# Side-chain substitutions in a minibinder against a DUF7673 family protein

The target was a DUF7673 family protein from Roseateles sp., or possibly one domain of it: MSKKPSAACVLQPHEPMLVQQAEWACRAKDATALAGPAYERLLSLVETGRDSGQLGGVAAFVAATVGLHHFDIYDLRALDVEHSDDVLVCLDAIRWGKCHIADLVPDGFARAYQAAVDWGYAAAV

The starting design was a 65-residue minibinder: MAKIRGVKISFKTWKIVHLLLRKEFGIALYDEENKDLIQKVIQKLAEIENNGDEETLDKLLEKVQ

The site on the target combined helical residues (T65, V66, D103, F109, A110, Y113) with loop residues (G67 to H70, H100, A124, V125). The binder's first helix lay across target V66, F109 and Y113, its first strand met Y113 and V125, and a loop ran along G67 to H70.

None of these binders was made or tested; structures and outcomes alike were computed.

## Step 1: A2→V

In terms of predicted binding, A2→V left the binder about on par with the baseline, here the starting design. Valine rested on target Y113 as alanine had. Backbone hydrogen bonds appeared from binder R5 to target V125 and from binder L29 to target G67, without evident benefit. Alanine stayed.

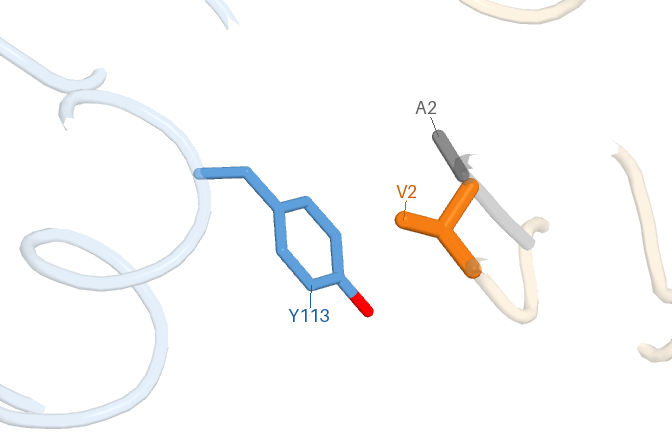
A2→V beside target Y113, with the old side chain gray, the new one orange and the target blue. Throughout, dashed lines are the polar contacts of just the one model drawn; the discussion ignores those that don't recur across predictions.

## Step 2: L29→F

The computed binding verdict on L29→F was much worse. Leucine in this binder loop only grazed target G67, L68 and V125, and with phenylalanine the binder could not be placed reliably. The rigid ring may not have fitted there.

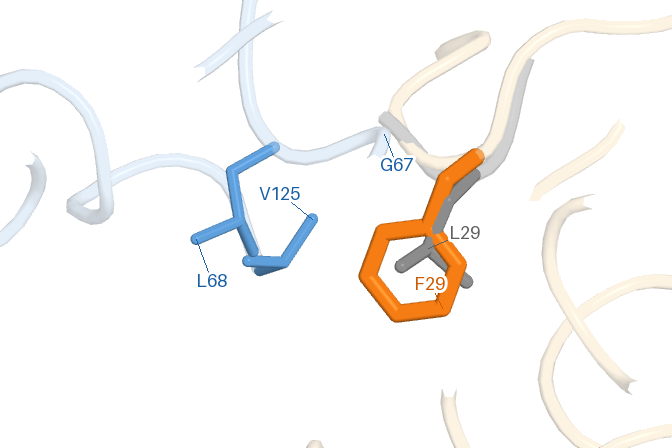
L29→F overlaid on the earlier pose, with target G67, L68 and V125.

## Step 3: A2→T

Predicted binding after A2→T was far worse than the baseline's. Alanine had touched target Y113, whereas threonine gave no dependable complex. Since similarly shaped valine had been tolerated, the polar hydroxyl seemed a likelier cause than size.

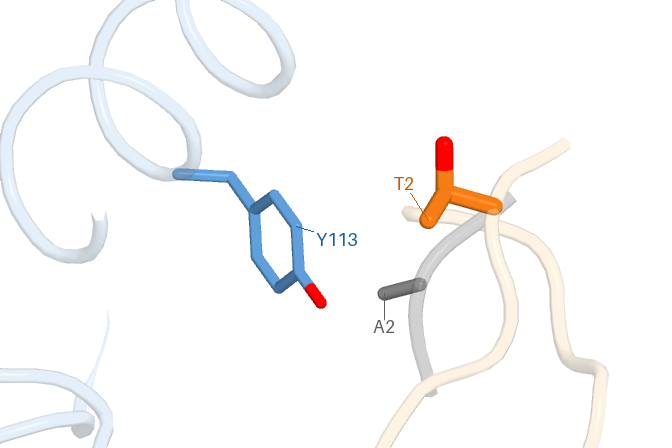
A2→T overlaid on the earlier pose, with target Y113.

## Step 4: A28→P

In short, the prediction for A28→P was far better. Alanine in this loop had no consistent target contact, and proline merely brushed target G67. However, binder L29 and Y30 gained backbone hydrogen bonds to G67, as did binder R5 to target V125. Proline restricts the backbone and may have held the loop in a shape suited to pairing. This design became the baseline.

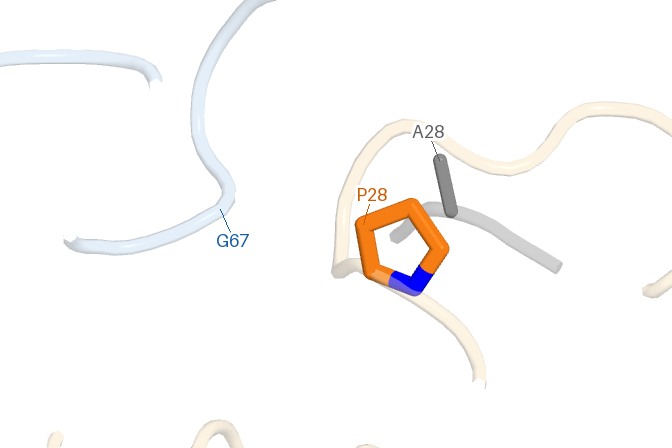
A28→P beside target G67.

## Step 5: L29→V

With L29→V in place, modelled binding fell sharply. Leucine's backbone had bonded to target G67, but the valine variant had no trustworthy placement. As both a larger and a smaller side chain did badly, the loop probably depended on leucine's particular shape.

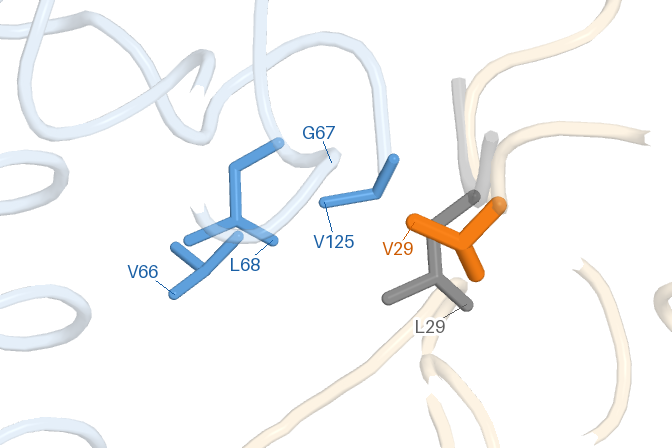
L29→V overlaid on the earlier pose, with target V66, G67, L68 and V125.

## Step 6: K3→R

For binding the target, K3→R was predicted to make the binder far inferior to the baseline. This strand position kept its positive charge and its backbone hydrogen bond to target Y113. Binder R5, though, lost its backbone bond to target V125, suggesting that the bulkier arginine disturbed the neighboring chain.

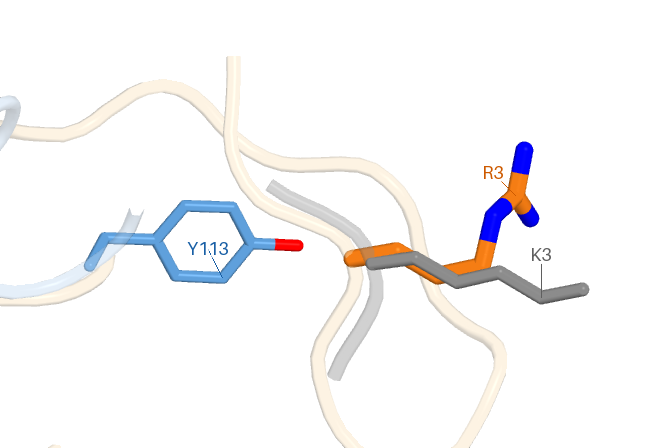
K3→R beside target Y113.

## Step 7: E32→L

The verdict on E32→L was roughly steady predicted binding. Neither side chain at this loop position made lasting contact with the target, which probably explained why removing the charge mattered little. The baseline kept glutamate.

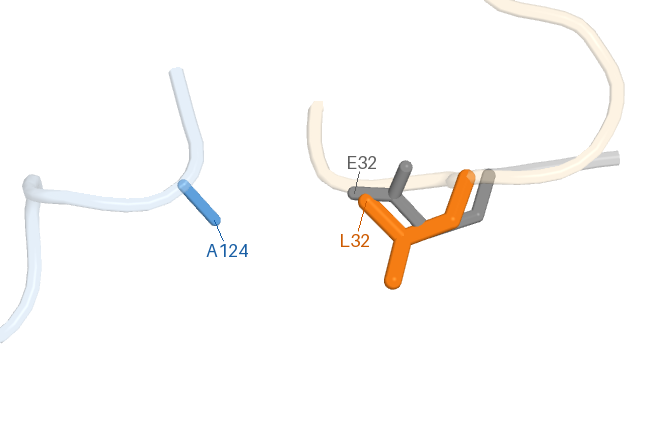
E32→L shown with target A124.

## Step 8: R5→Q

Computed binding after R5→Q was far below the baseline's. Arginine, just past the first strand, had lain against target V125 and paired with its backbone; glutamine did neither. Binder I4 also lost contact with target Y113 and V125, and binder H18 lost its hydrogen bond to target V66. New packing by binder K3, F11 and K15 apparently did not compensate.

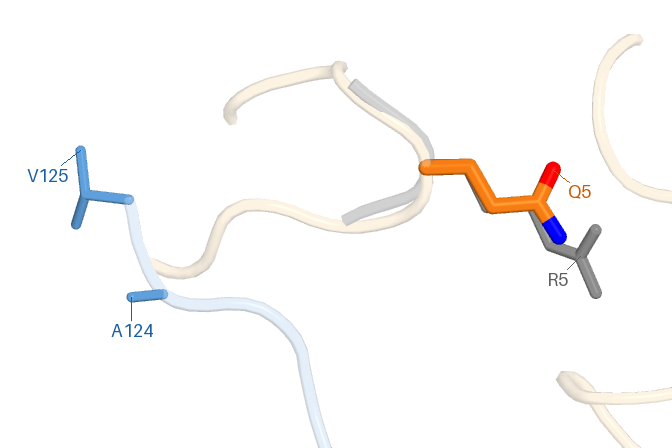
R5→Q shown with target A124 and V125.

## Step 9: W14→F

Summed up briefly, W14→F was much better for predicted binding. From the first helix, tryptophan had covered target V66, L68, F109 and Y113, and phenylalanine retained all but Y113. Binder Y30 also stopped packing against target G67. These losses did not explain the gain, though the smaller ring may have settled more easily into the hydrophobic patch. F14 joined P28 in the baseline.

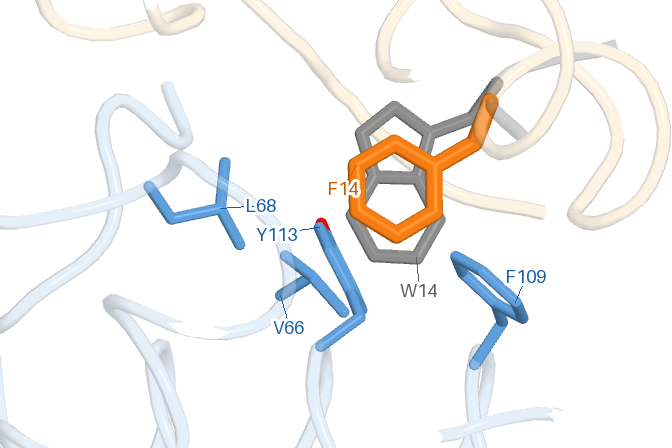
W14→F among target V66, L68, F109 and Y113.

## Step 10: K3→P

Once K3→P was in place, expected binding dropped steeply. Lysine had touched target V125 and made a backbone hydrogen bond to target Y113; with proline, no convincing bound arrangement emerged. Proline lacks a backbone NH and often disrupts strands, which may have happened here.

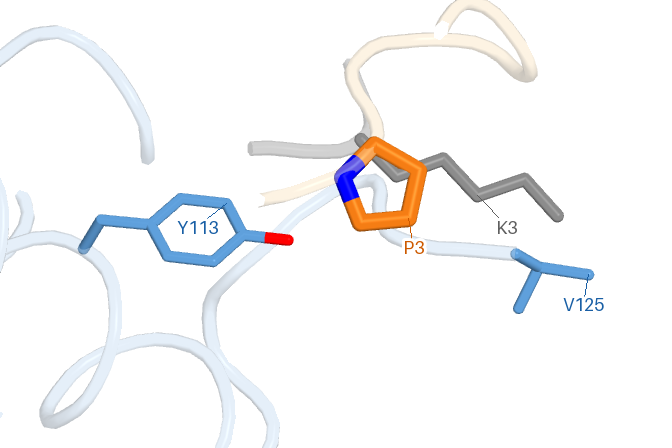
K3→P overlaid on the earlier pose, with target Y113 and V125.

## Step 11: Y30→R

In terms of modelled binding, Y30→R made the binder far inferior to the baseline. Arginine preserved tyrosine's backbone bond to target G67 and its packing along L68, H69 and H70, and added a hydrogen bond to H69's backbone. Binder L29, however, lost its bond to G67. That loss, or replacing a flat ring with a flexible charged chain, may have been responsible.

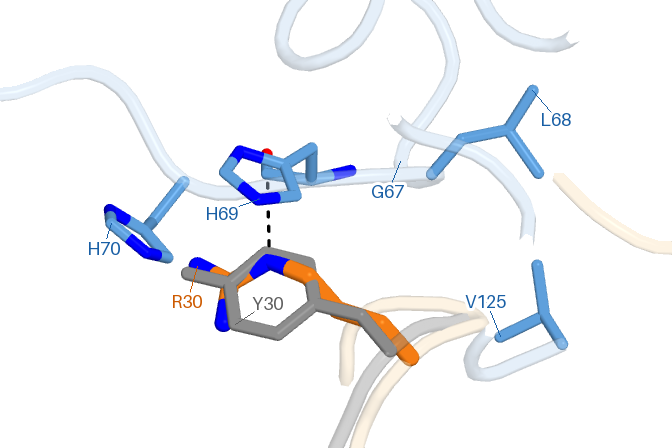
Y30→R shown with target G67 to H70 and V125.

## Step 12: A2→V alongside P28 and F14

The verdict on A2→V in this background was worsened predicted binding. Valine again took over alanine's contact with target Y113, and binder H18 gained a hydrogen bond to the backbone of target T65. The contacts did not explain why a formerly neutral substitution now carried a cost.

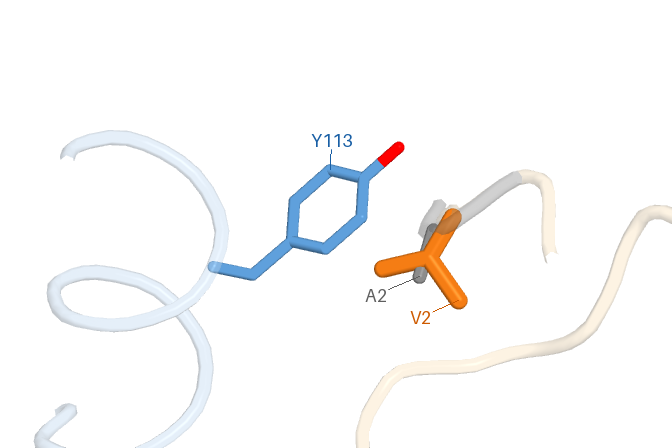
A2→V beside target Y113.

## Step 13: I4→Y

After I4→Y, binding was predicted to be far weaker than the baseline's. Isoleucine in the first strand had leaned on target Y113, whereas tyrosine met target L68, as did binder L29. The larger ring perhaps could not occupy isoleucine's place, costing the strand some of its hold on Y113.

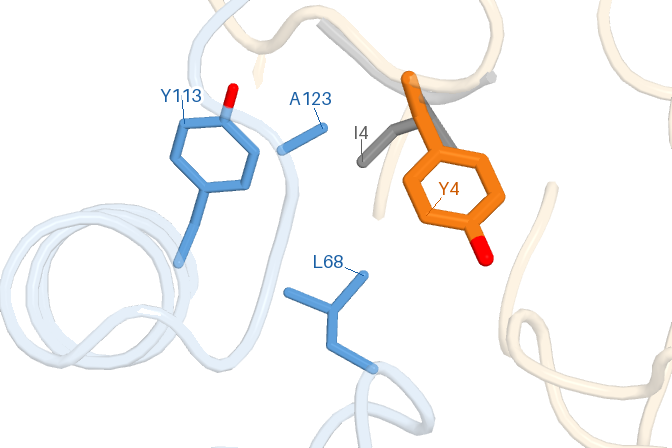
I4→Y shown with target L68, Y113 and A123.

## Step 14: F14→Y

In a word, the prediction for F14→Y was worse. Tyrosine kept the contacts with target V66, L68 and F109, reached Y113 and hydrogen-bonded to V66's backbone. Meanwhile, binder H18 lost its own bond to V66, and binder L29 its bond to target G67. Both tyrosine and tryptophan are larger and more polar than phenylalanine, suggesting that this patch preferred a compact, nonpolar ring.

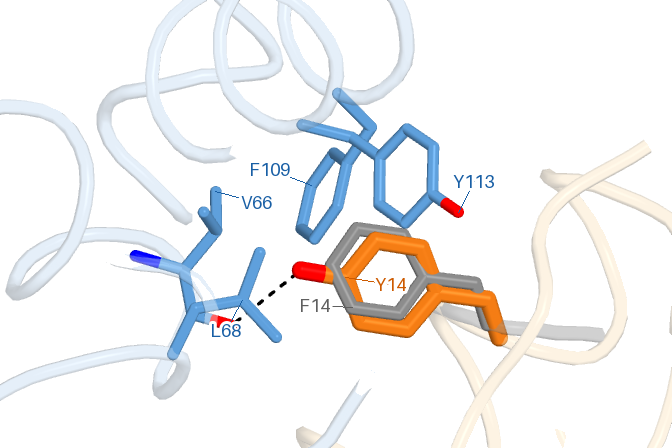
F14→Y among target V66, L68, F109 and Y113.

## Step 15: K15→R

With K15→R in place, computed binding fell a long way. Lysine in the first helix had formed a salt bridge with target D103 while lying against target F109. The arginine variant could not be positioned with confidence despite its equal charge, so side-chain shape probably mattered too.

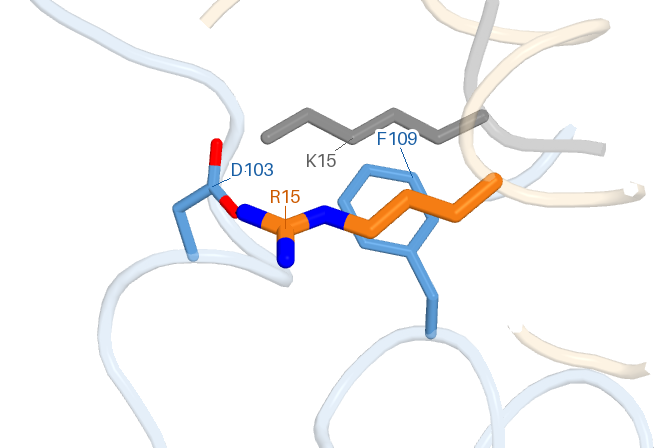
K15→R overlaid on the earlier pose, with target D103 and F109.

## Step 16: Y30→H

As for binding the target, Y30→H was predicted to leave the binder about level with the baseline. Histidine kept the backbone bond to target G67 and the packing along L68, H69 and H70, so a smaller flat ring appeared sufficient. Added contacts from binder H18 to target T65 and binder L29 to G67 brought no clear gain, and tyrosine stayed.

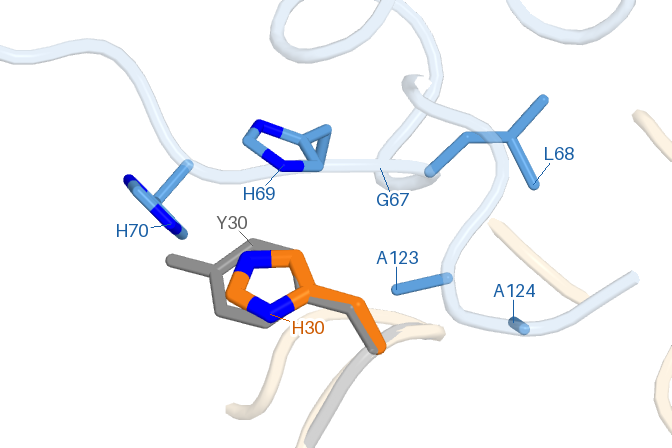
Y30→H shown with target G67 to H70, A123 and A124.

## Step 17: Y30→L

The modelled binding verdict on Y30→L was worse. Leucine still touched target L68 and H69 but no longer H70. Binder positions 29 and 30 both lost their backbone bonds to target G67, and binder H18 its bond to target V66. Together with the arginine and histidine results, this suggested that an aromatic ring helped align the loop.

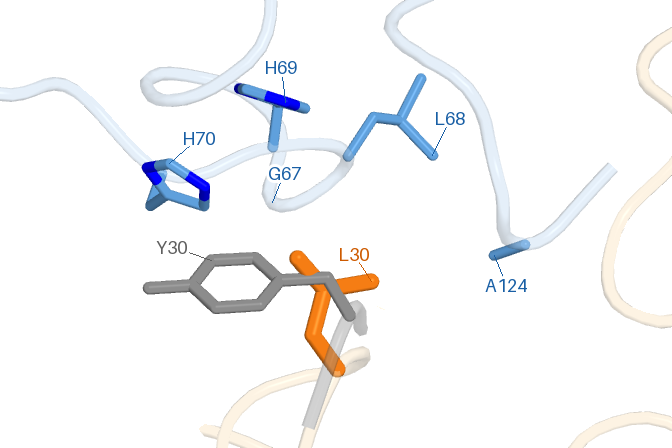
Y30→L shown with target G67 to H70 and A124.

## The final design

The best design carried W14→F and A28→P: MAKIRGVKISFKTFKIVHLLLRKEFGIPLYDEENKDLIQKVIQKLAEIENNGDEETLDKLLEKVQ

It was predicted to bind far better than the starting design, with a confidently modelled interface.

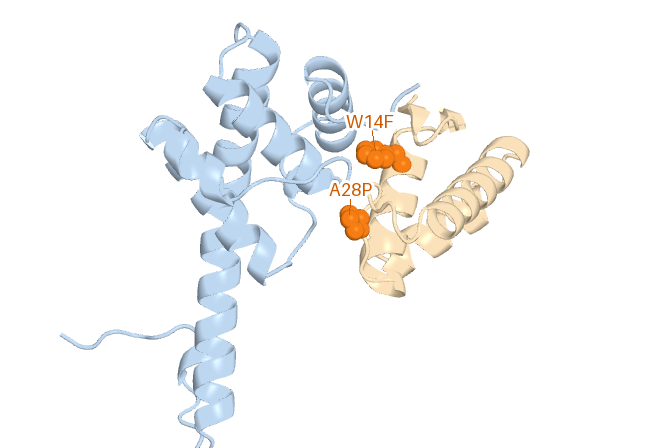
The whole final complex, with the target pale blue, the binder pale orange and the side chains from W14→F and A28→P as orange spheres.

## What this target wanted from a binder

In the binder's first helix, the predictions favored phenylalanine over tryptophan or tyrosine at position 14, facing target V66, L68 and F109, and lysine over arginine at 15, facing target D103. Binder F11 (against target A110 and Y113) and binder H18 (bonded to target V66 and H100) also carried the interface but were never varied.

Along target G67 to H70, they favored a binder loop able to pair backbone to backbone: proline at 28, leucine rather than phenylalanine or valine at 29, and tyrosine or histidine rather than arginine or leucine at 30.

Near target Y113 and V125, they favored keeping the binder's small A2, its K3, aliphatic I4 and neighboring R5. Threonine at 2, arginine or proline at 3, tyrosine at 4 and glutamine at 5 were all predicted to be very costly, and valine at 2 was neutral at best.